The target is a histidine kinase from Exilibacterium tricleocarpae, possibly a single domain of it.

Target sequence: MSGTSDWADTAVSDAINTLIHDLRNPLNNIAMNAELGSLILHTDSYDKEKLEELFAVIVRQCRQCSVELERLKAAVDELAS

Starting minibinder: DEEKAEQYKQFFRQLLEILGPKISEEEFDKISERFIEFIKSRGASEETIEEVKELIRKEKEEWRAENQ

Modelled complex:
């Protein structure tokens, strides 16, 4: 029995895998909305308010990434105590 | 893969909603080609690309009908 060291390594690995999973969706949404904005710059006509909503989505997804990072920090701090 | 295809289709519809009905056919075609290049750059499978192309064809026909 390798003791508590193996148990703690598994908990850290699980926390890291959860963060990776939970970050993929907001990062993909950021990339897709940024690309839509880039495509729209090649046109002469667009709905300004809807374009502003697109950028607002990006900001909200960035904030979601910050939330997920704070969750990881808290989990790591809990294990270190 | 089928879930990614549906996401790309939703993004293309969103793109059209932002652009509105006033774009020219030339602009529609250019935006469509750029969208396909974008999803290729994200690693979309050939099957996904074909599904998105089919959606684009259907949307173009509906756009033409509205602009008659």
């Amino acid at each position: 029995m390798s003791g508590t060291s193996d148990w703690a390594d598994t908990a850290v690995s699980d926390a890291i895998n959860t963060l990776i999973h939970d970050l993929r969706n907001p990062l993909n949404n950021i990339a897709m909305n940024a690309e839509l904005g880039s495509l729209i710059l090649h046109t002469d006509s667009y709905d300004k308010e809807k374009l502003e909503e697109l950028f607002a989505v990006i900001v909200r997804q960035c904030r979601q990434c910050s939330v997920e990072l704070e969750r990881l920090k808290a989990a790591v701090d809990e294990l270190a105590s | 893969d089928e879930e990614k295809a549906e996401q790309y289709k939703q993004f293309f519809r969103q793109l059209l909603e932002i652009l509105g009905p006033k774009i020219s056919e030339e602009e529609f075609d250019k935006i469509s080609e750029r969208f396909i290049e974008f999803i290729k750059s994200r690693g979309a499978s050939e099957e996904t690309i074909e599904e998105v192309k089919e959606l684009i064809r259907k949307e173009k026909e509906e756009w033409r009908a509205e602009n008659q």

Every structure and effect described here is computed rather than measured, resting on how a prediction model rates the interface.

## Variant 1: Q14L/F35L

Leucine replaces Gln14 in the binder's first helix and Phe35 in its second. The starting design has no reliable placement on the target, so neither original residue has contacts to report. The variant ranks worse and is not reliably placed either, leaving the drop unexplained. The starting design remains the reference, the best design so far and the base for the next mutation.

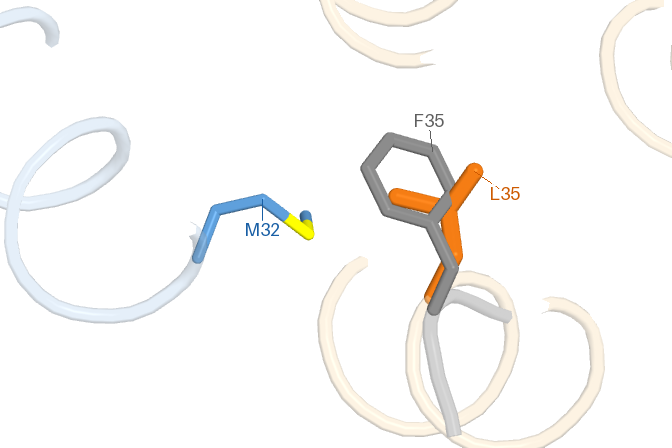
F35L near the target's Met32, with the old binder laid onto the new pose and the old side chain in gray, the new one in orange and the target in blue. Each close-up shows one of several predicted models, with close polar atoms joined by dashes; the discussion ignores those that don't recur across predictions.

## Variant 2: F35I

Binder Phe35, still without known partners, changes alone to the smaller, branched isoleucine. Computed binding goes down. There is no trustworthy pose to show why, and Phe35 stays.

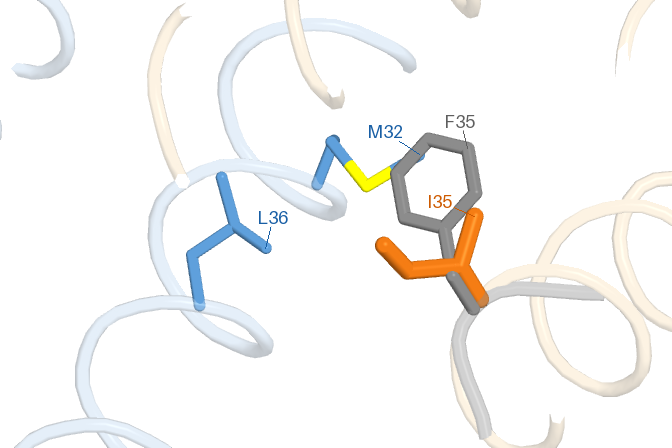
F35I beside target Met32 and Leu36, with the old binder overlaid on the new pose.

## Variant 3: F11Y

This mutation adds a hydroxyl to Phe11 in the binder's first helix, another residue with no assignable contacts. The variant ranks better and becomes the reference.

The binder now has a confident placement. Tyr11 lays its ring against the target's Met32 and Leu36 and forms a hydrogen bond with Asn29. Phenylalanine could offer similar packing but not that bond, so the hydroxyl probably helps fix the binder's position along the target helix.

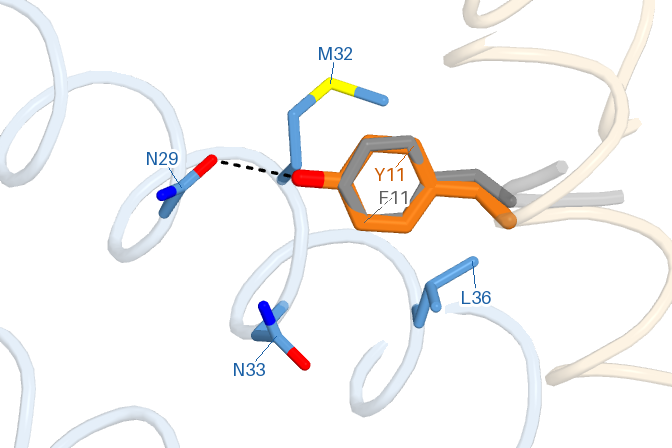
F11Y among target residues Asn29, Met32, Asn33 and Leu36.

## Variant 4: Y11M

Flexible methionine takes the place of binder Tyr11, which touches target Asn29, Met32 and Leu36. Computed binding falls, and the placement becomes uncertain again. Methionine has neither the ring nor the hydroxyl, which suggests that hydrophobicity alone is not enough here.

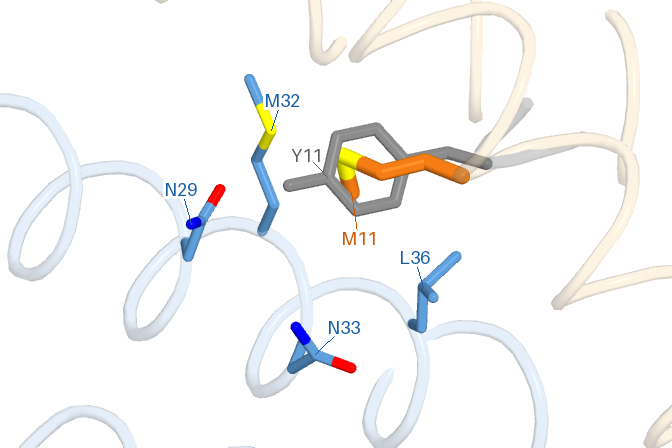
Y11M with the target's Asn29, Met32, Asn33 and Leu36.

## Variant 5: I18D/L19V

Late in the binder's first helix, Ile18 nestles among target Ile40, Lys50, Leu51 and Leu54 and shares a backbone hydrogen bond with Asp47. Its neighbor Leu19 rests on target Ile40 and Thr43. With aspartate at 18 and valine at 19, the design ranks worse and has no dependable pose. Putting a charge into a largely hydrophobic patch is a likely cost, though the two mutations cannot be separated.

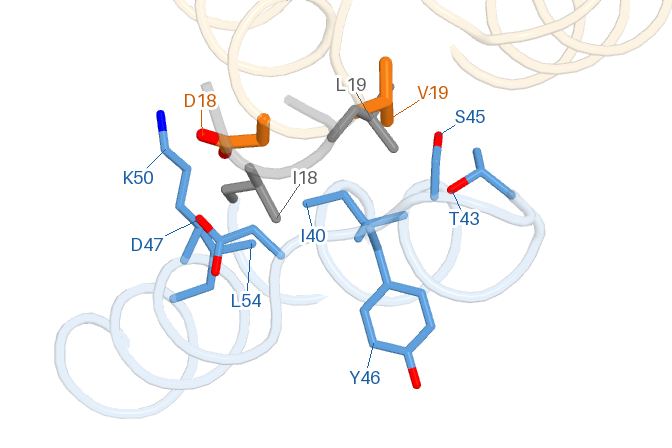
I18D/L19V near target Ile40, Thr43, Asp47, Lys50 and Leu54.

## Variant 6: L15E/E27N

Binder Leu15, which leans on target Ile40, becomes glutamate. In the second helix, Glu27, which sits near the like charge of target Asp44, becomes asparagine. Computed binding goes down, and the model cannot settle on a placement. Any relief from charge repulsion may be outweighed by replacing a hydrophobic contact with an acid.

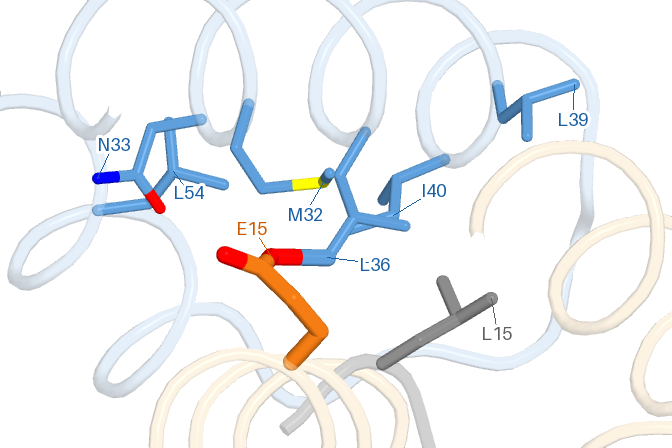
L15E with target residues including Leu36, Leu39 and Ile40.

## Variant 7: I18V

Valine trims one carbon from binder Ile18, the residue set against target Ile40, Lys50, Leu51 and Leu54. The result ranks worse, with no reliable pose. Since valine keeps the hydrophobic, branched character, the patch seems to need isoleucine's extra reach.

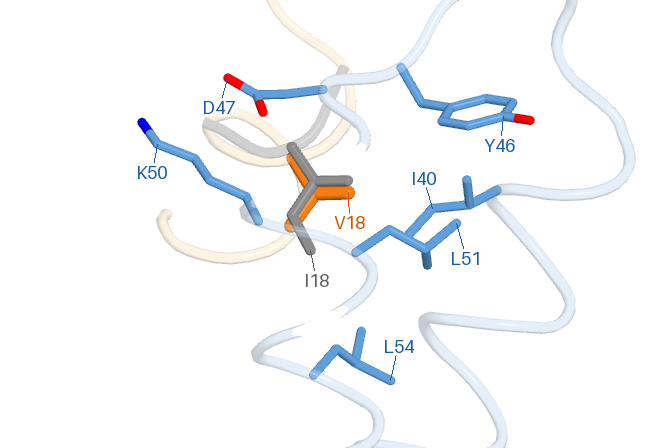
I18V beside the target's Ile40, Lys50, Leu51 and Leu54.

## Variant 8: I18R/E27Y

Arginine replaces binder Ile18 at that same patch, while tyrosine replaces Glu27 near target Asp44. Computed binding drops, and the new contacts cannot be assigned. Arginine may be a poor partner for both the target's leucines and its positive Lys50, although the bulky tyrosine could also contribute.

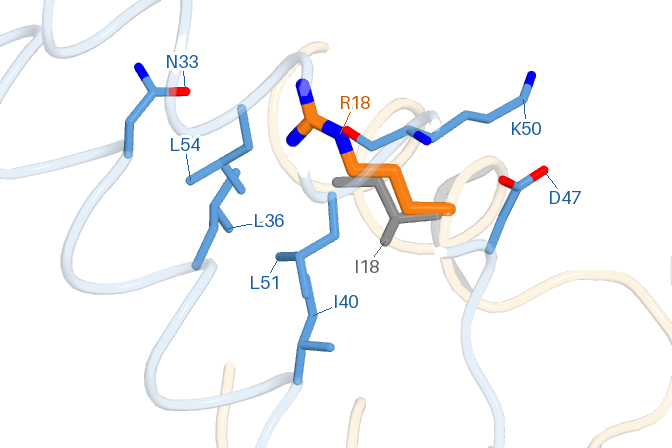
I18R laid onto the earlier design's pose, near target Ile40, Lys50, Leu51 and Leu54.

## Variant 9: F38Y

Phe38 in the binder's second helix lies against target Met32 and Glu35, and here it gains a hydroxyl. This variant ranks worse and loses its defined placement. One possibility is that the hydroxyl gives up contact with water without finding a partner on the target. The reference still carries only F11Y.

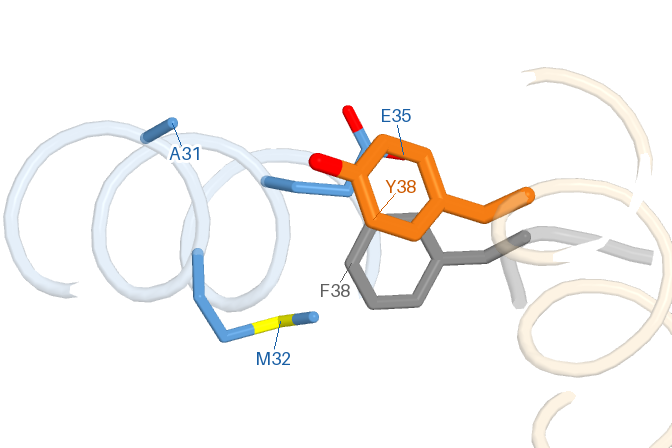
F38Y next to target Ala31, Met32 and Glu35.

## Variant 10: E17D/L19A

Two binder side chains get shorter: Glu17, which only grazes target Lys50, and Leu19, which rests on target Ile40 and Thr43. Computed binding goes up sharply, and both mutations enter the reference.

Asp17 now presses against Lys50 and forms a salt bridge with it, while Ala19 just brushes target Ile40, Ser45 and Tyr46. Elsewhere, binder Leu15 picks up target Leu39 as binder Ile31 lets go of it, and binder Ile23 and Glu27 both reach Thr43. The gain may come from the salt bridge, from a small residue letting the binder settle against the target's loop, or from both.

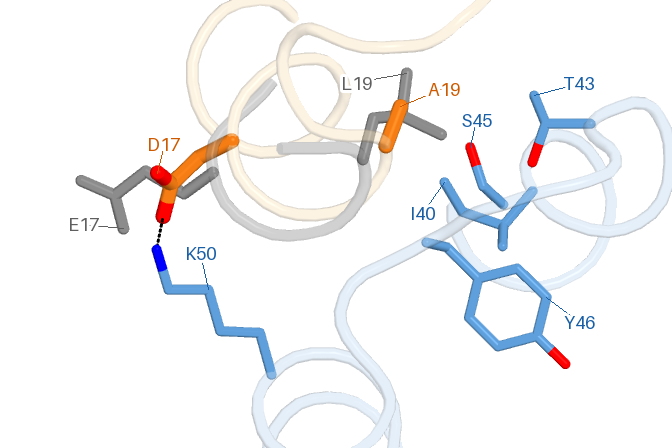
E17D/L19A with target Ile40, Thr43, Ser45, Tyr46 and Lys50.

## Variant 11: Y11L

Leucine replaces binder Tyr11, which still bonds to target Asn29 and covers Met32 and Leu36. The design ranks worse. Leu11 keeps both hydrophobic partners but loses the hydrogen bond. Taken with phenylalanine and methionine, this points to the Asn29 bond as tyrosine's advantage.

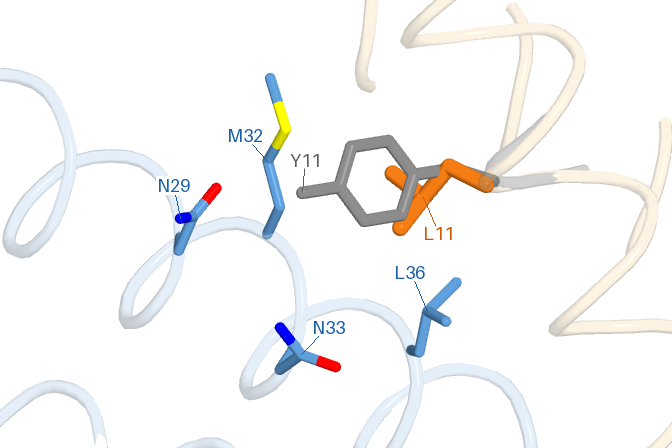
Y11L facing target Asn29, Met32, Asn33 and Leu36.

## Variant 12: E27L

Binder Glu27 now touches target Thr43 and hydrogen bonds to the backbone of Asp44, despite their like charges. Changing it to leucine sends computed binding far down and leaves no reliable pose. The lost bond may play a part, and a bulky hydrophobic group is probably ill suited to this polar loop.

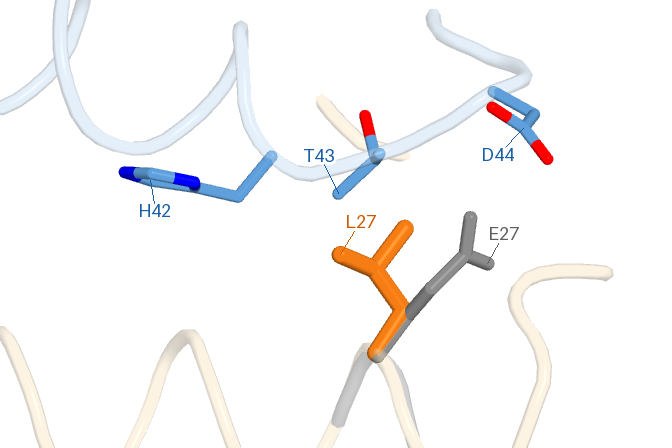
E27L laid onto the earlier design's pose, beside target His42, Thr43 and Asp44.

## Variant 13: A19Y/K30H

Binder Ala19, in light contact with target Ile40, Ser45 and Tyr46, grows to tyrosine. Binder Lys30, which lies against target His42, becomes histidine. The variant ranks far worse, and its placement is uncertain. A large ring at 19 plausibly crowds the target's loop, but the histidine's share is unknown.

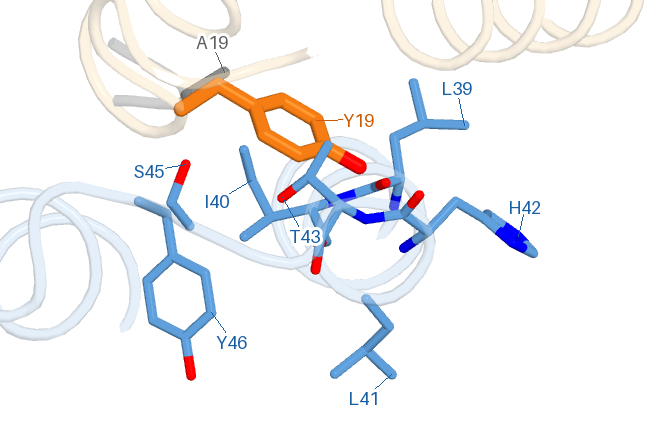
A19Y overlaid on the earlier design's pose, with target residues including Ile40, Thr43, Ser45 and Tyr46.

## Variant 14: E27A/F38I

Alanine replaces binder Glu27 at target Thr43 and Asp44, and isoleucine replaces binder Phe38 at target Met32 and Glu35. Computed binding goes up, making this the new reference.

Ala27 only skims target His42, Thr43 and Asp44, and the like-charge pairing is gone. In the binder's loop, Ser24 now hydrogen bonds to Asp44 through both backbone and side chain, and Ile23 gains target Ser45. Ile38 keeps the old ring's partners and adds target Leu39. Unlike leucine, alanine may remove the repulsion while leaving room for the loops to meet, though the packing at 38 could matter just as much.

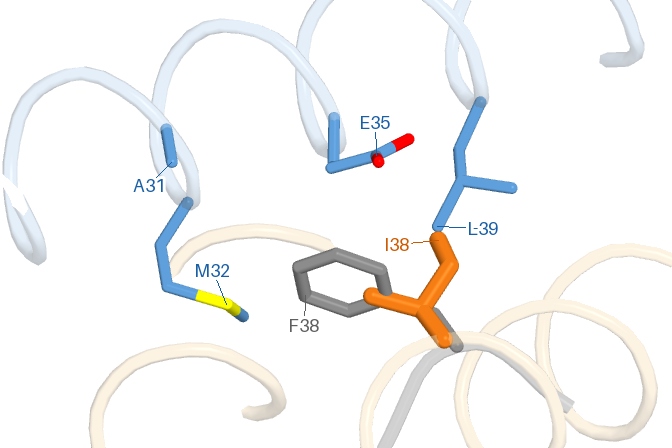
F38I among target Ala31, Met32, Glu35 and Leu39.

## Variant 15: S24N/R34N

Asparagine replaces both binder Ser24, the partner of target Asp44, and binder Arg34, which lies across target Leu39 and His42. The pair ranks worse.

Asn24 preserves the bonds to Asp44, but Asn34 reaches only Leu39. Binder Ile23 also loses target Thr43, while binder Gln14 gains a hydrogen bond to target Asn33. The lost packing appears to outweigh that new bond.

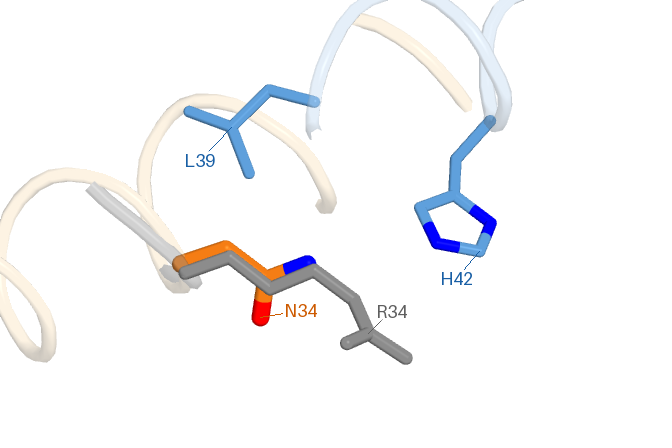
R34N beside the target's Leu39 and His42.

## Variant 16: L15F/D17S

Binder Leu15, by now seated among target Leu36, Leu39 and Ile40, becomes phenylalanine. Binder Asp17, salt-bridged to target Lys50, becomes serine. Computed binding goes down steeply.

Phe15 trades Leu36 for target Thr43, and Ser17 offers Lys50 only a hydrogen bond. The binder's Ile23 and Lys30 lose target Thr43 and His42 respectively, while its Gln14 bonds to Asn33 and its Ile31 touches Leu39. The larger ring may shift the interface just as the charge pair is lost, but neither mutation is tested alone.

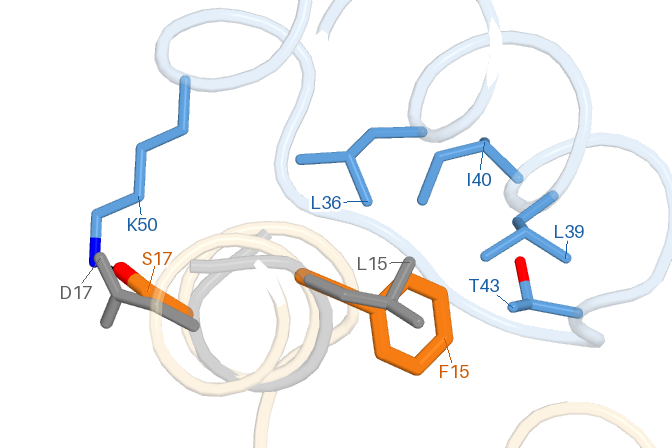
L15F/D17S with target Leu36, Leu39, Ile40, Thr43 and Lys50.

## The final design

The best design is variant 14, which carries F11Y/E17D/L19A/E27A/F38I. It ranks far better than the start and has a confidently predicted interface.

Final sequence: DEEKAEQYKQYFRQLLDIAGPKISEEAFDKISERFIEIIKSRGASEETIEEVKELIRKEKEEWRAENQ

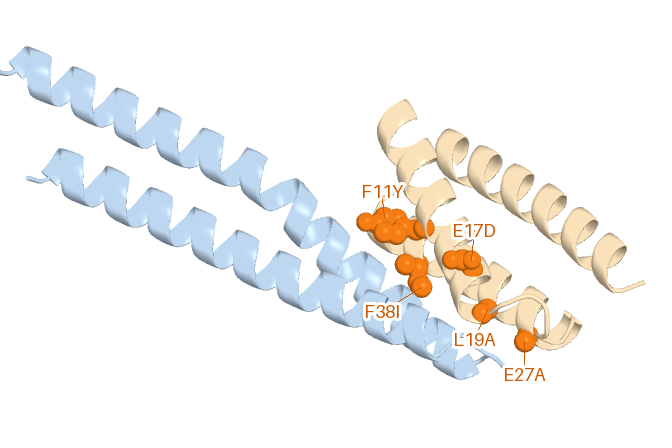
The final complex, with the target in pale blue, the binder in pale orange and side chains that differ from the start as orange spheres.

## What this target wants

The predictions favor a binder that covers the target's hydrophobic strip of Met32, Leu36, Leu39 and Ile40. Binder Leu15, Phe35 and Ile38 supply much of that surface, and Ile18 extends it to target Leu51 and Leu54. Binder Lys30 and Arg34 lay their long side chains against target His42.

Around this core, the favored design places specific polar partners: tyrosine at 11 for target Asn29, aspartate at 17 for Lys50, serine at 24 for Asp44 and the untested Arg42 for Asn28. Near the target's loop, alanine is preferred at binder positions 19 and 27, although each arrived alongside another mutation.

The predictions argue against giving up the tyrosine at 11, shortening Ile18, adding a hydroxyl to a ring at 38 or putting a bulky hydrophobic residue at 27. With less certainty, because the evidence comes from paired mutations, they also disfavor charges at 15 or 18, large rings at 15 or 19, a neutral residue at 17 and a short one at 34.